# Minibinder designs against a DUF1877 domain-containing protein

The target is a DUF1877 domain-containing protein from Paenibacillus.

Target sequence: MGMIGHLKQVSPELLNDLIEQKVDAFSILFEESDVNRTLYLDKSWHAIHFLLNGEAWEGEEPLVYAVFGGAAIGGEPNFEEGDEVEEDSPARYLTVEQVKQVSAALQQIPEEELARRFIPARMAELDIYPSTWEDEGELAYVMDYYRELAAYYQEAADNGQAMLLHIG

Starting binder sequence: QKERLERLYRQLRPEDADLRELATMLIKLLERMPGLSERASAIIRDLFLAMSRRIRAQLRRNQ

Modelled complex:
């Protein structure tokens, strides 16, 4: 069990319904009957973010969005109430324009260059989740998910889709 | 709110190893938040919420 990354392409019309809270975001993310399948990143999301941005949590547009998304569906949670609140983390979204920007930026990075940024000792130092990056086979694991992510963004961009994202 | 997460951490049993690892990570992240951008802080708050919810659910199952 762990923190799992999820992405789902959504039409701009569906995104508007989600922002207006006419439709539940988690129902959309986990709907199995949809011909548009949810992309599952497993636990690769933090390593992918680090490879793309060079930072554990920071980054620049558009690559900072690739696994974290943008604005929160339903608004930003009230963190001041602490752990008394039984809320889950929100889903986040990217507009059609943001999806195109992310896809274009991903396509500009040679895969070999991205793989060279995988430096397990540095990732351990930065506490990149989870703490397994020094184990054998982890580069191949991350790069396999990265290829799926890049392809998914390109498909969404080509089809004028927005994106719904969640880590949880 | 680091203190709240540390309180939850202390209530976890040793056999809850996965959740203890996640809580340890989030305690470290909360220490870093004052130096982070608002965008980065929002993501860390998301993870805090997801993890707090999981810990509370596990504690209820342990009862």
């Amino acid at each position: 069990m762990g923190m799992i990354g999820h992405l789902k392409q959504v039409s701009p019309e569906l995104l508007n319904d989600l922002i207006e809270q006419k439709v539940d975001a988690f129902s959309i993310l986990f709907e199995e009957s949809d011909v548009n399948r949810t992309l599952y990143l497993d636990k690769s999301w933090h390593a992918i973010h680090f490879l793309l941005n060079g930072e554990a949590w920071e980054g620049e547009e558009p690559l900072v969005y690739a696994v974290f998304g943008g604005a929160a569906i339903g608004g930003e949670p009230n963190f001041e109430e602490g752990d008394e609140v039984e809320e889950d983390s929100p889903a986040r979204y990217l507009t059609v324009e943001q999806v195109k920007q992310v896809s274009a930026a991903l396509q500009q990075i040679p895969e070999e260059e991205l793989a060279r940024r995988f430096i397990p000792a540095r990732m351990a130092e930065l506490d990149i989740y989870p703490s397994t990056w020094e184990d054998e086979g982890e580069l191949a694991y991350v790069m396999d998910y990265y290829r799926e992510l890049a392809a998914y963004y390109q498909e969404a961009a080509d089809n004028g889709q927005a994106m719904l994202l969640h880590i949880g | 709110q680091k203190e709240r997460l540390e309180r939850l951490y202390r209530q976890l049993r040793p056999e809850d190893a996965d959740l203890r690892e996640l809580a340890t990570m989030l305690i470290k992240l909360l220490e870093r938040m004052p130096g982070l951008s608002e965008r980065a802080s929002a993501i860390i708050r998301d993870l805090f919420l997801a993890m707090s919810r999981r810990i509370r659910a596990q504690l209820r199952r342990n009862q």

All structures and changes in binding described here are computed predictions, not measurements.

## Helix 3 and its neighbours

If p.Glu21Leu and p.Leu47Tyr go into the starting binder, is the complex more or less stable?

Prediction: Less stable. In binder helix 2, Leu21 loses the glutamate's hydrogen bond to target Ser131. In helix 3, Tyr47 keeps the leucine's contacts with target Met3, Trp45 and Trp57 but loses Ile167. Either loss could matter. The start remains the reference, the best design so far, on which each new design is built.

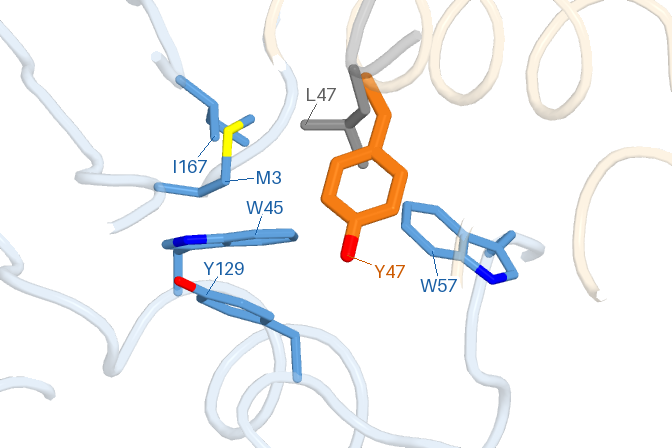
Binder p.Leu47Tyr near target Met3, Trp45, Trp57 and Ile167, with the old side chain gray, the new one orange and target residues blue. Each close-up shows one of several predicted models, with close polar atoms joined by dashes; a bond that most other predictions lack is treated as absent in the text.

Do p.Asp46Glu and p.Leu47His render the binder less effective at binding?

Prediction: Yes, far less effective. In the reference, helix 3's Asp46 forms a salt bridge with target Arg92. The mutant cannot be placed reliably, but a longer acid and a polar ring in Leu47's hydrophobic site may both fit poorly.

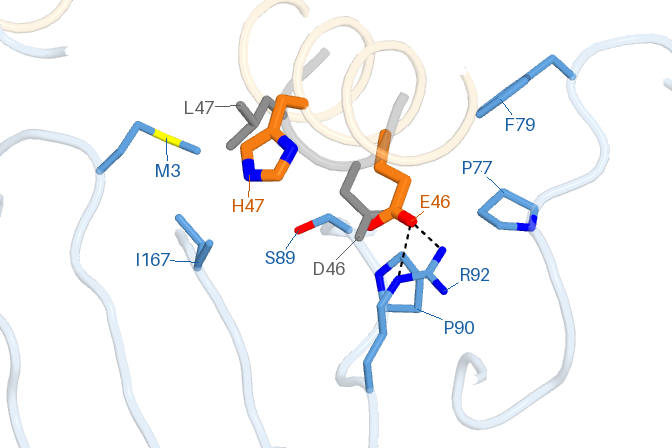
Binder p.Asp46Glu and p.Leu47His near target Met3, Pro90 and Arg92.

Is the version with p.Asp46Gly and p.Phe48Asp a better binder than the reference?

Prediction: No, a far poorer one. Its placement is uncertain. Glycine cannot bridge to target Arg92 and may loosen helix 3, while aspartate replaces a ring that rests against target Phe79.

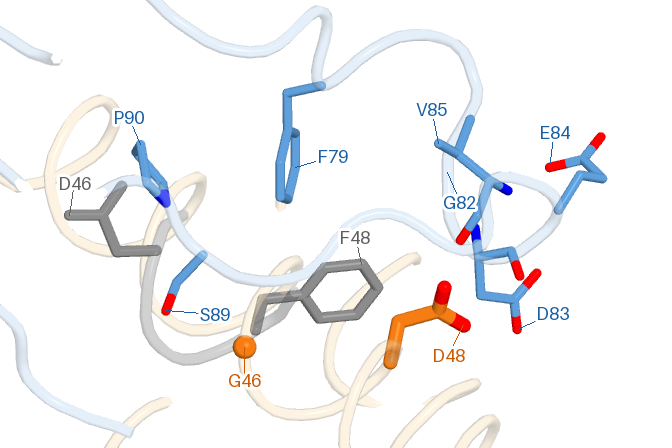
Binder p.Asp46Gly and p.Phe48Asp, overlaid on the reference pose, near target Phe79, Ser89 and Pro90.

Is the interaction likely to be reinforced by p.Leu29Lys and p.Leu36Ile?

Prediction: No, likely undermined. Helix 2's Lys29 still meets target Trp57 but brings a charge to a hydrophobic contact. In the following loop, Ile36 only grazes target Glu58, where leucine packs. New contacts, including a salt bridge from binder Asp18 to target Lys43, apparently do not compensate.

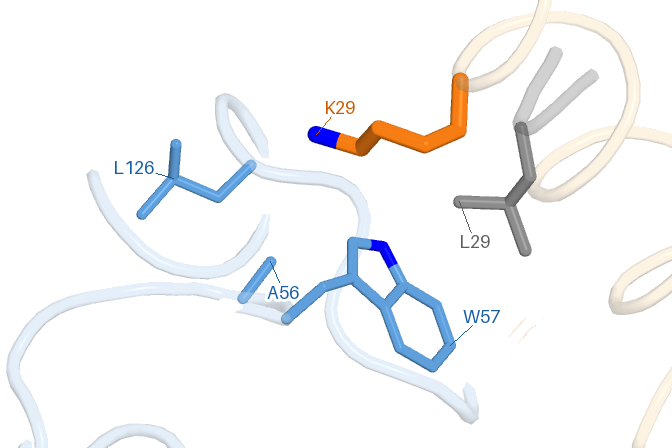
Binder p.Leu29Lys near target Trp57 and Leu126.

How do p.Ala50Phe and p.Arg56Lys rate as modifications to binding?

Prediction: Neutral, most likely. On helix 3, Phe50 keeps alanine's contact with target Met3 and adds Gly168, while Lys56 gives up arginine's salt bridge to target Glu86. Binder Arg54 also loses its hydrogen bonds to the target backbone, so gains and losses may cancel.

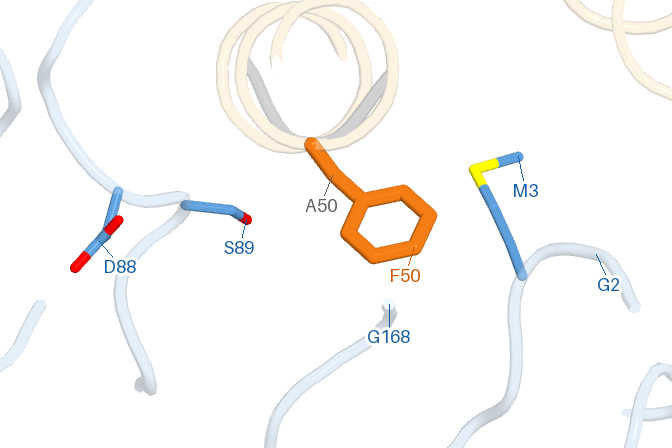
Binder p.Ala50Phe near target Met3 and Gly168.

What impact do p.Ala42Trp and p.Phe48Asp have on binding strength?

Prediction: Binding strength decreases sharply. No dependable pose emerges. Tryptophan may crowd the spot where helix 3's Ala42 skims target Glu76 and Arg92. Both designs containing Asp48 fare badly, suggesting that target Phe79 needs a hydrophobic partner, though neither isolates that mutation.

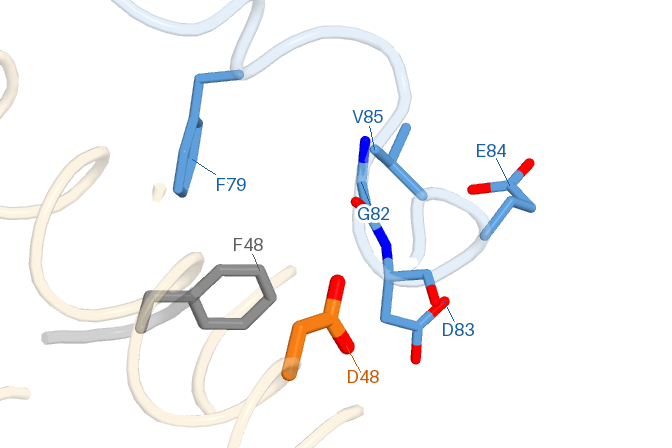
Binder p.Phe48Asp, overlaid on the reference pose, near target Phe79 and Asp83.

With p.Leu36Arg and p.Asp46Glu in the binder, is the complex more or less stable?

Prediction: Much less stable. Binder residue 36 shifts from target Glu58 to Trp57. Binder Glu46 keeps the bridge to target Arg92 but approaches target Glu76, so repulsion between acids may contribute. The start is still the reference.

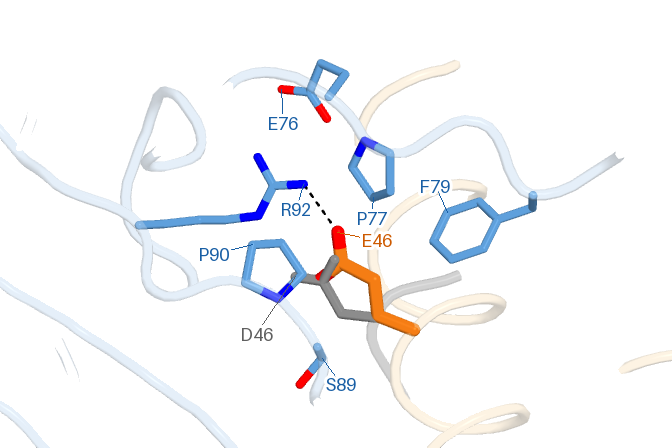
Binder p.Asp46Glu near target Glu76 and Arg92.

## Around target Phe79 and Trp57

Do p.Gln1Met and p.Leu29Ala make the binder less effective?

Prediction: No, more effective. At the binder's N-terminus, Met1 lies against target Phe79 as glutamine does, and its greasier side chain may suit the ring better. Binder Ala29 retains contact with target Trp57, which binder Leu36 now also reaches, perhaps because alanine leaves room. Both mutations pass into the reference.

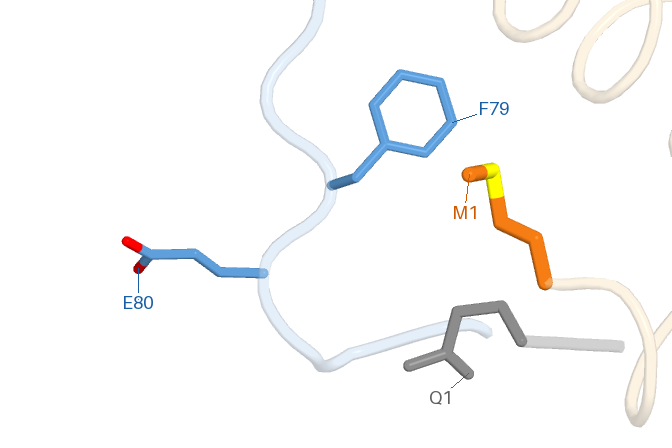
Binder p.Gln1Met near target Phe79 and Glu80.

Are p.Ala42Glu and p.Phe48Leu likely to reinforce the interaction?

Prediction: No, they likely undermine it. Binder Glu42 presses a negative charge against target Glu76, which alanine hardly reaches. Binder Leu48 loses most of phenylalanine's contact with target Phe79, so hydrophobicity without reach may be insufficient.

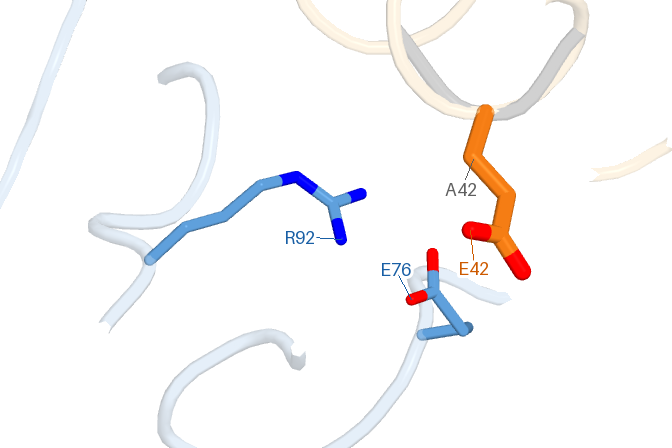
Binder p.Ala42Glu near target Glu76 and Arg92.

How should p.Ala40Arg and p.Arg53Tyr be rated for binding?

Prediction: Very harmful, most likely. On helix 3, Arg40 meets target Trp57 and Glu58 as alanine does, but its bulk may explain why binder Leu36 leaves that tryptophan. Binder Tyr53 touches target Glu87 and Asp88 without arginine's salt bridge to the latter.

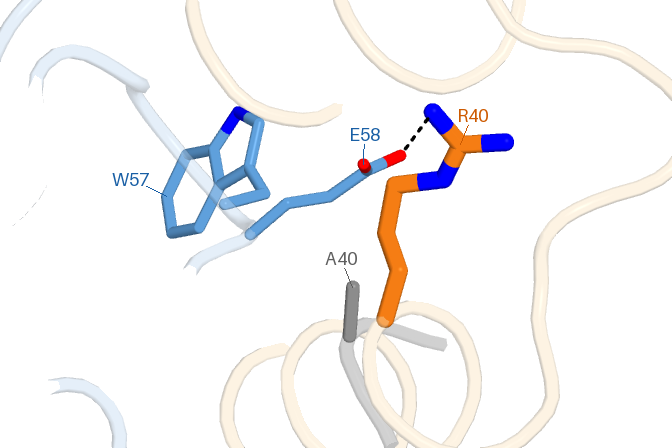
Binder p.Ala40Arg near target Trp57 and Glu58.

## The middle and C-terminal part of helix 3

How do p.Leu49Tyr and p.Met51Leu affect binding strength?

Prediction: Binding strength is essentially unaffected. Binder Tyr49 stays against target Pro77 and Phe79, trading contacts with target Asp88 and Ser89 for a hydrogen bond to the Phe79 backbone. Binder Leu51 draws back from target Met3. The exchange appears even, and neither mutation is kept.

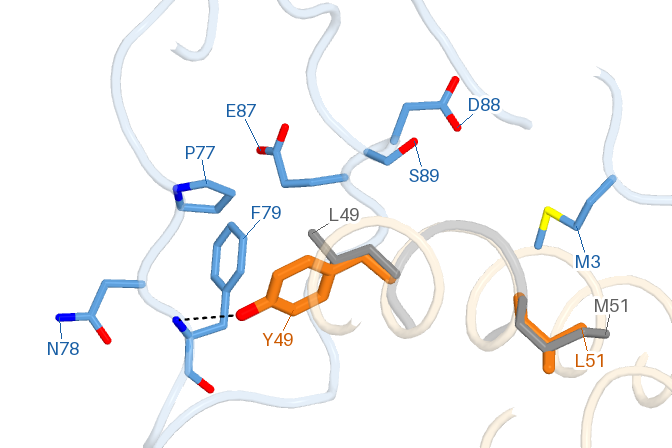
Binder p.Leu49Tyr and p.Met51Leu near target Met3, Pro77 and Phe79.

If the binder takes p.Asp46Gln and p.Arg53His, is the complex more or less stable?

Prediction: About equally stable. Binder Gln46 replaces the salt bridge to target Arg92 with a hydrogen bond and removes a like charge near target Glu76. That relief may offset binder His53 losing the bridge to target Asp88. The reference stands.

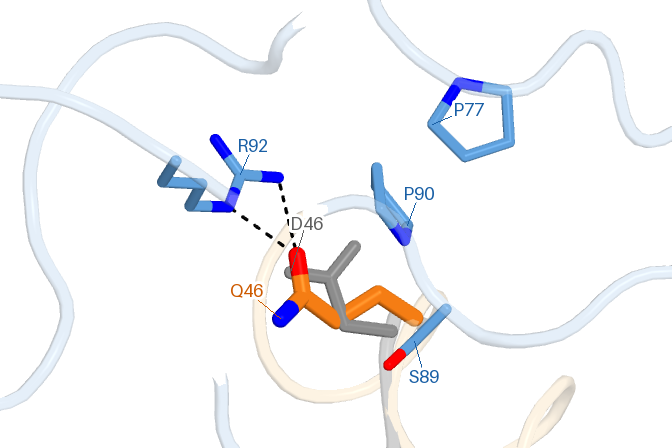
Binder p.Asp46Gln near target Ser89, Pro90 and Arg92.

Do p.Met51Leu and p.Arg54Gln render the binder less effective?

Prediction: No, more effective. Binder Leu51 sits against target Met3, and binder Gln54 hydrogen-bonds to the backbone of target Gly2, just as their predecessors do. The contacts therefore do not explain the gain. Both mutations join the reference.

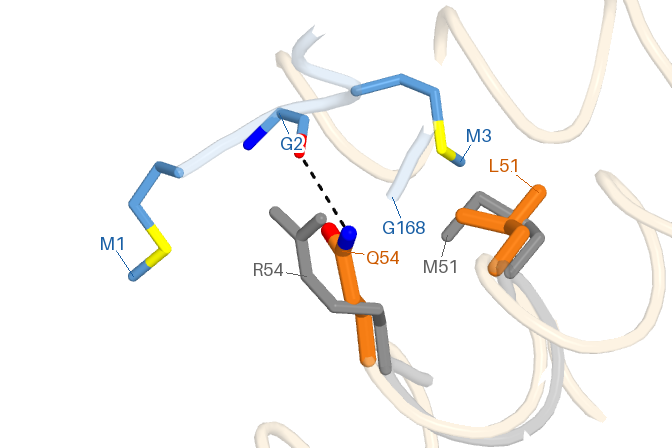
Binder p.Met51Leu and p.Arg54Gln near target Gly2 and Met3.

Does the design with p.Ser37Lys and p.Asp46Lys bind better than the reference?

Prediction: No, far more poorly. In the binder's loop, Lys37 keeps the backbone hydrogen bond to target Glu58 but loses the one from serine's hydroxyl. Binder Lys46 pairs with target Glu76 but faces target Arg92 with a like charge, probably turning an attraction into repulsion.

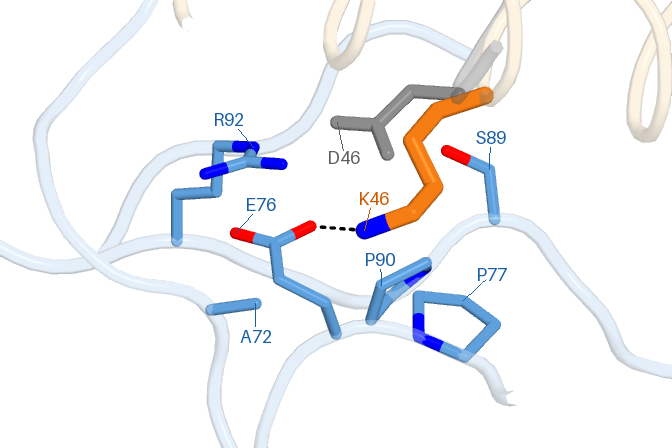
Binder p.Asp46Lys near target Glu76 and Arg92.

## Helix 2, the loop and the start of helix 3

Is the interaction likely to be reinforced by p.Leu22Ala, p.Lys28Arg and p.Ile43Arg?

Prediction: Yes, likely reinforced. On helix 2, Ala22 keeps target Tyr129 but releases target Met3, and Arg28 adds packing to the salt bridge with target Asp127. On helix 3, Arg43 gives up target Trp57 and hydrogen-bonds to the backbone of target Gly69 and Gly70. These bonds may outweigh its closeness to positively charged target Arg92, although no mutation can be credited alone. All three enter the reference.

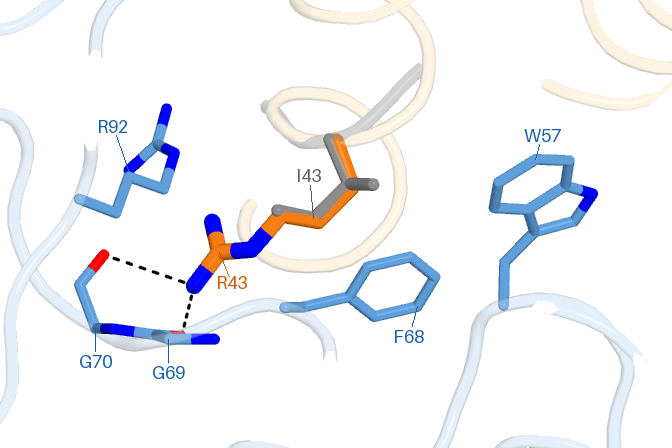
Binder p.Ile43Arg near target Phe68, Gly69, Gly70 and Arg92.

How do p.Leu36Pro, p.Arg39Asp and p.Leu51Met rate as modifications to binding?

Prediction: Very harmful, most likely. Binder Pro36 largely abandons leucine's packing against target Trp57 and Glu58. Early in helix 3, Asp39 loses all of arginine's contacts: a salt bridge to target Glu61, a hydrogen bond to the Gly59 backbone and packing against Val64. Binder Arg43 also loses its bonds to the target glycines. Binder Met51 still touches target Met3, so the damage plausibly arises around the loop.

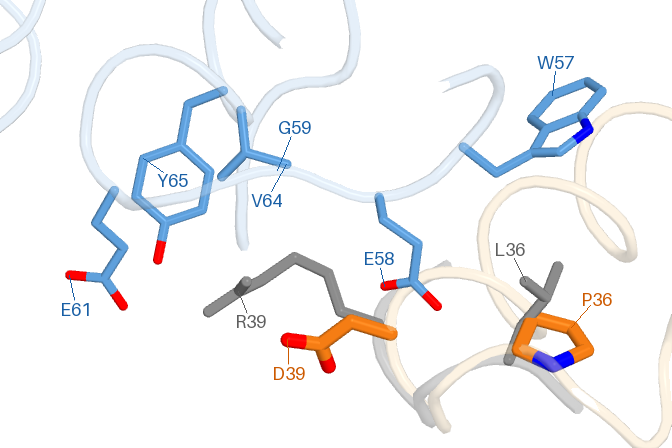
Binder p.Leu36Pro and p.Arg39Asp near target Trp57, Glu58 and Glu61.

## The whole interface

The best design carries p.Gln1Met, p.Leu22Ala, p.Lys28Arg, p.Leu29Ala, p.Ile43Arg, p.Met51Leu and p.Arg54Gln. Its interface is modelled with confidence, and it is predicted to bind far better than the start.

Final binder sequence: MKERLERLYRQLRPEDADLREAATMLIRALERMPGLSERASARIRDLFLALSRQIRAQLRRNQ

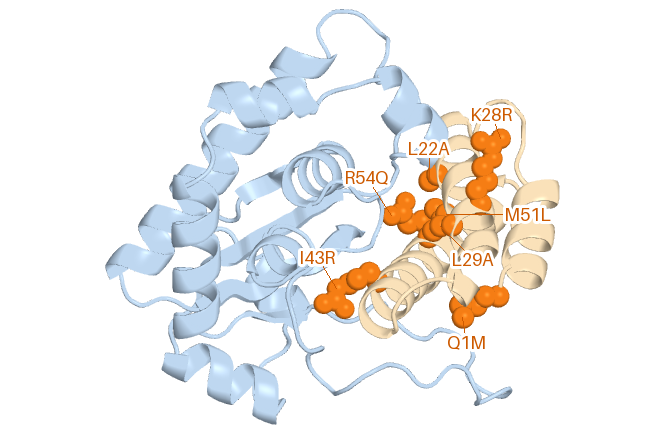
The final complex, with the target pale blue, the binder pale orange and side chains that differ from the start as orange spheres.

Because the mutations come in groups, preferences at single positions are inferences. The predictions favor hydrophobic cover for two target patches: binder Leu47 against target Met3, Trp45, Trp57 and Ile167, and binder Met1 and Phe48 against target Phe79. Around target Trp57, they favor small binder residues at 29 and 40, with leucine at 36.

Among polar contacts, they favor binder Arg28 and Arg39 opposite target Asp127 and Glu61, binder Ser37 beside target Glu58, and binder Arg43 and Gln54 donating hydrogen bonds to the target backbone. Binder position 46, between target Glu76 and Arg92, appears to suit aspartate or glutamine.

In the binder, the predictions argue against acids at 39, 42 or 48, bulk at 40, polar rings at 47, and glutamate, lysine or glycine at 46.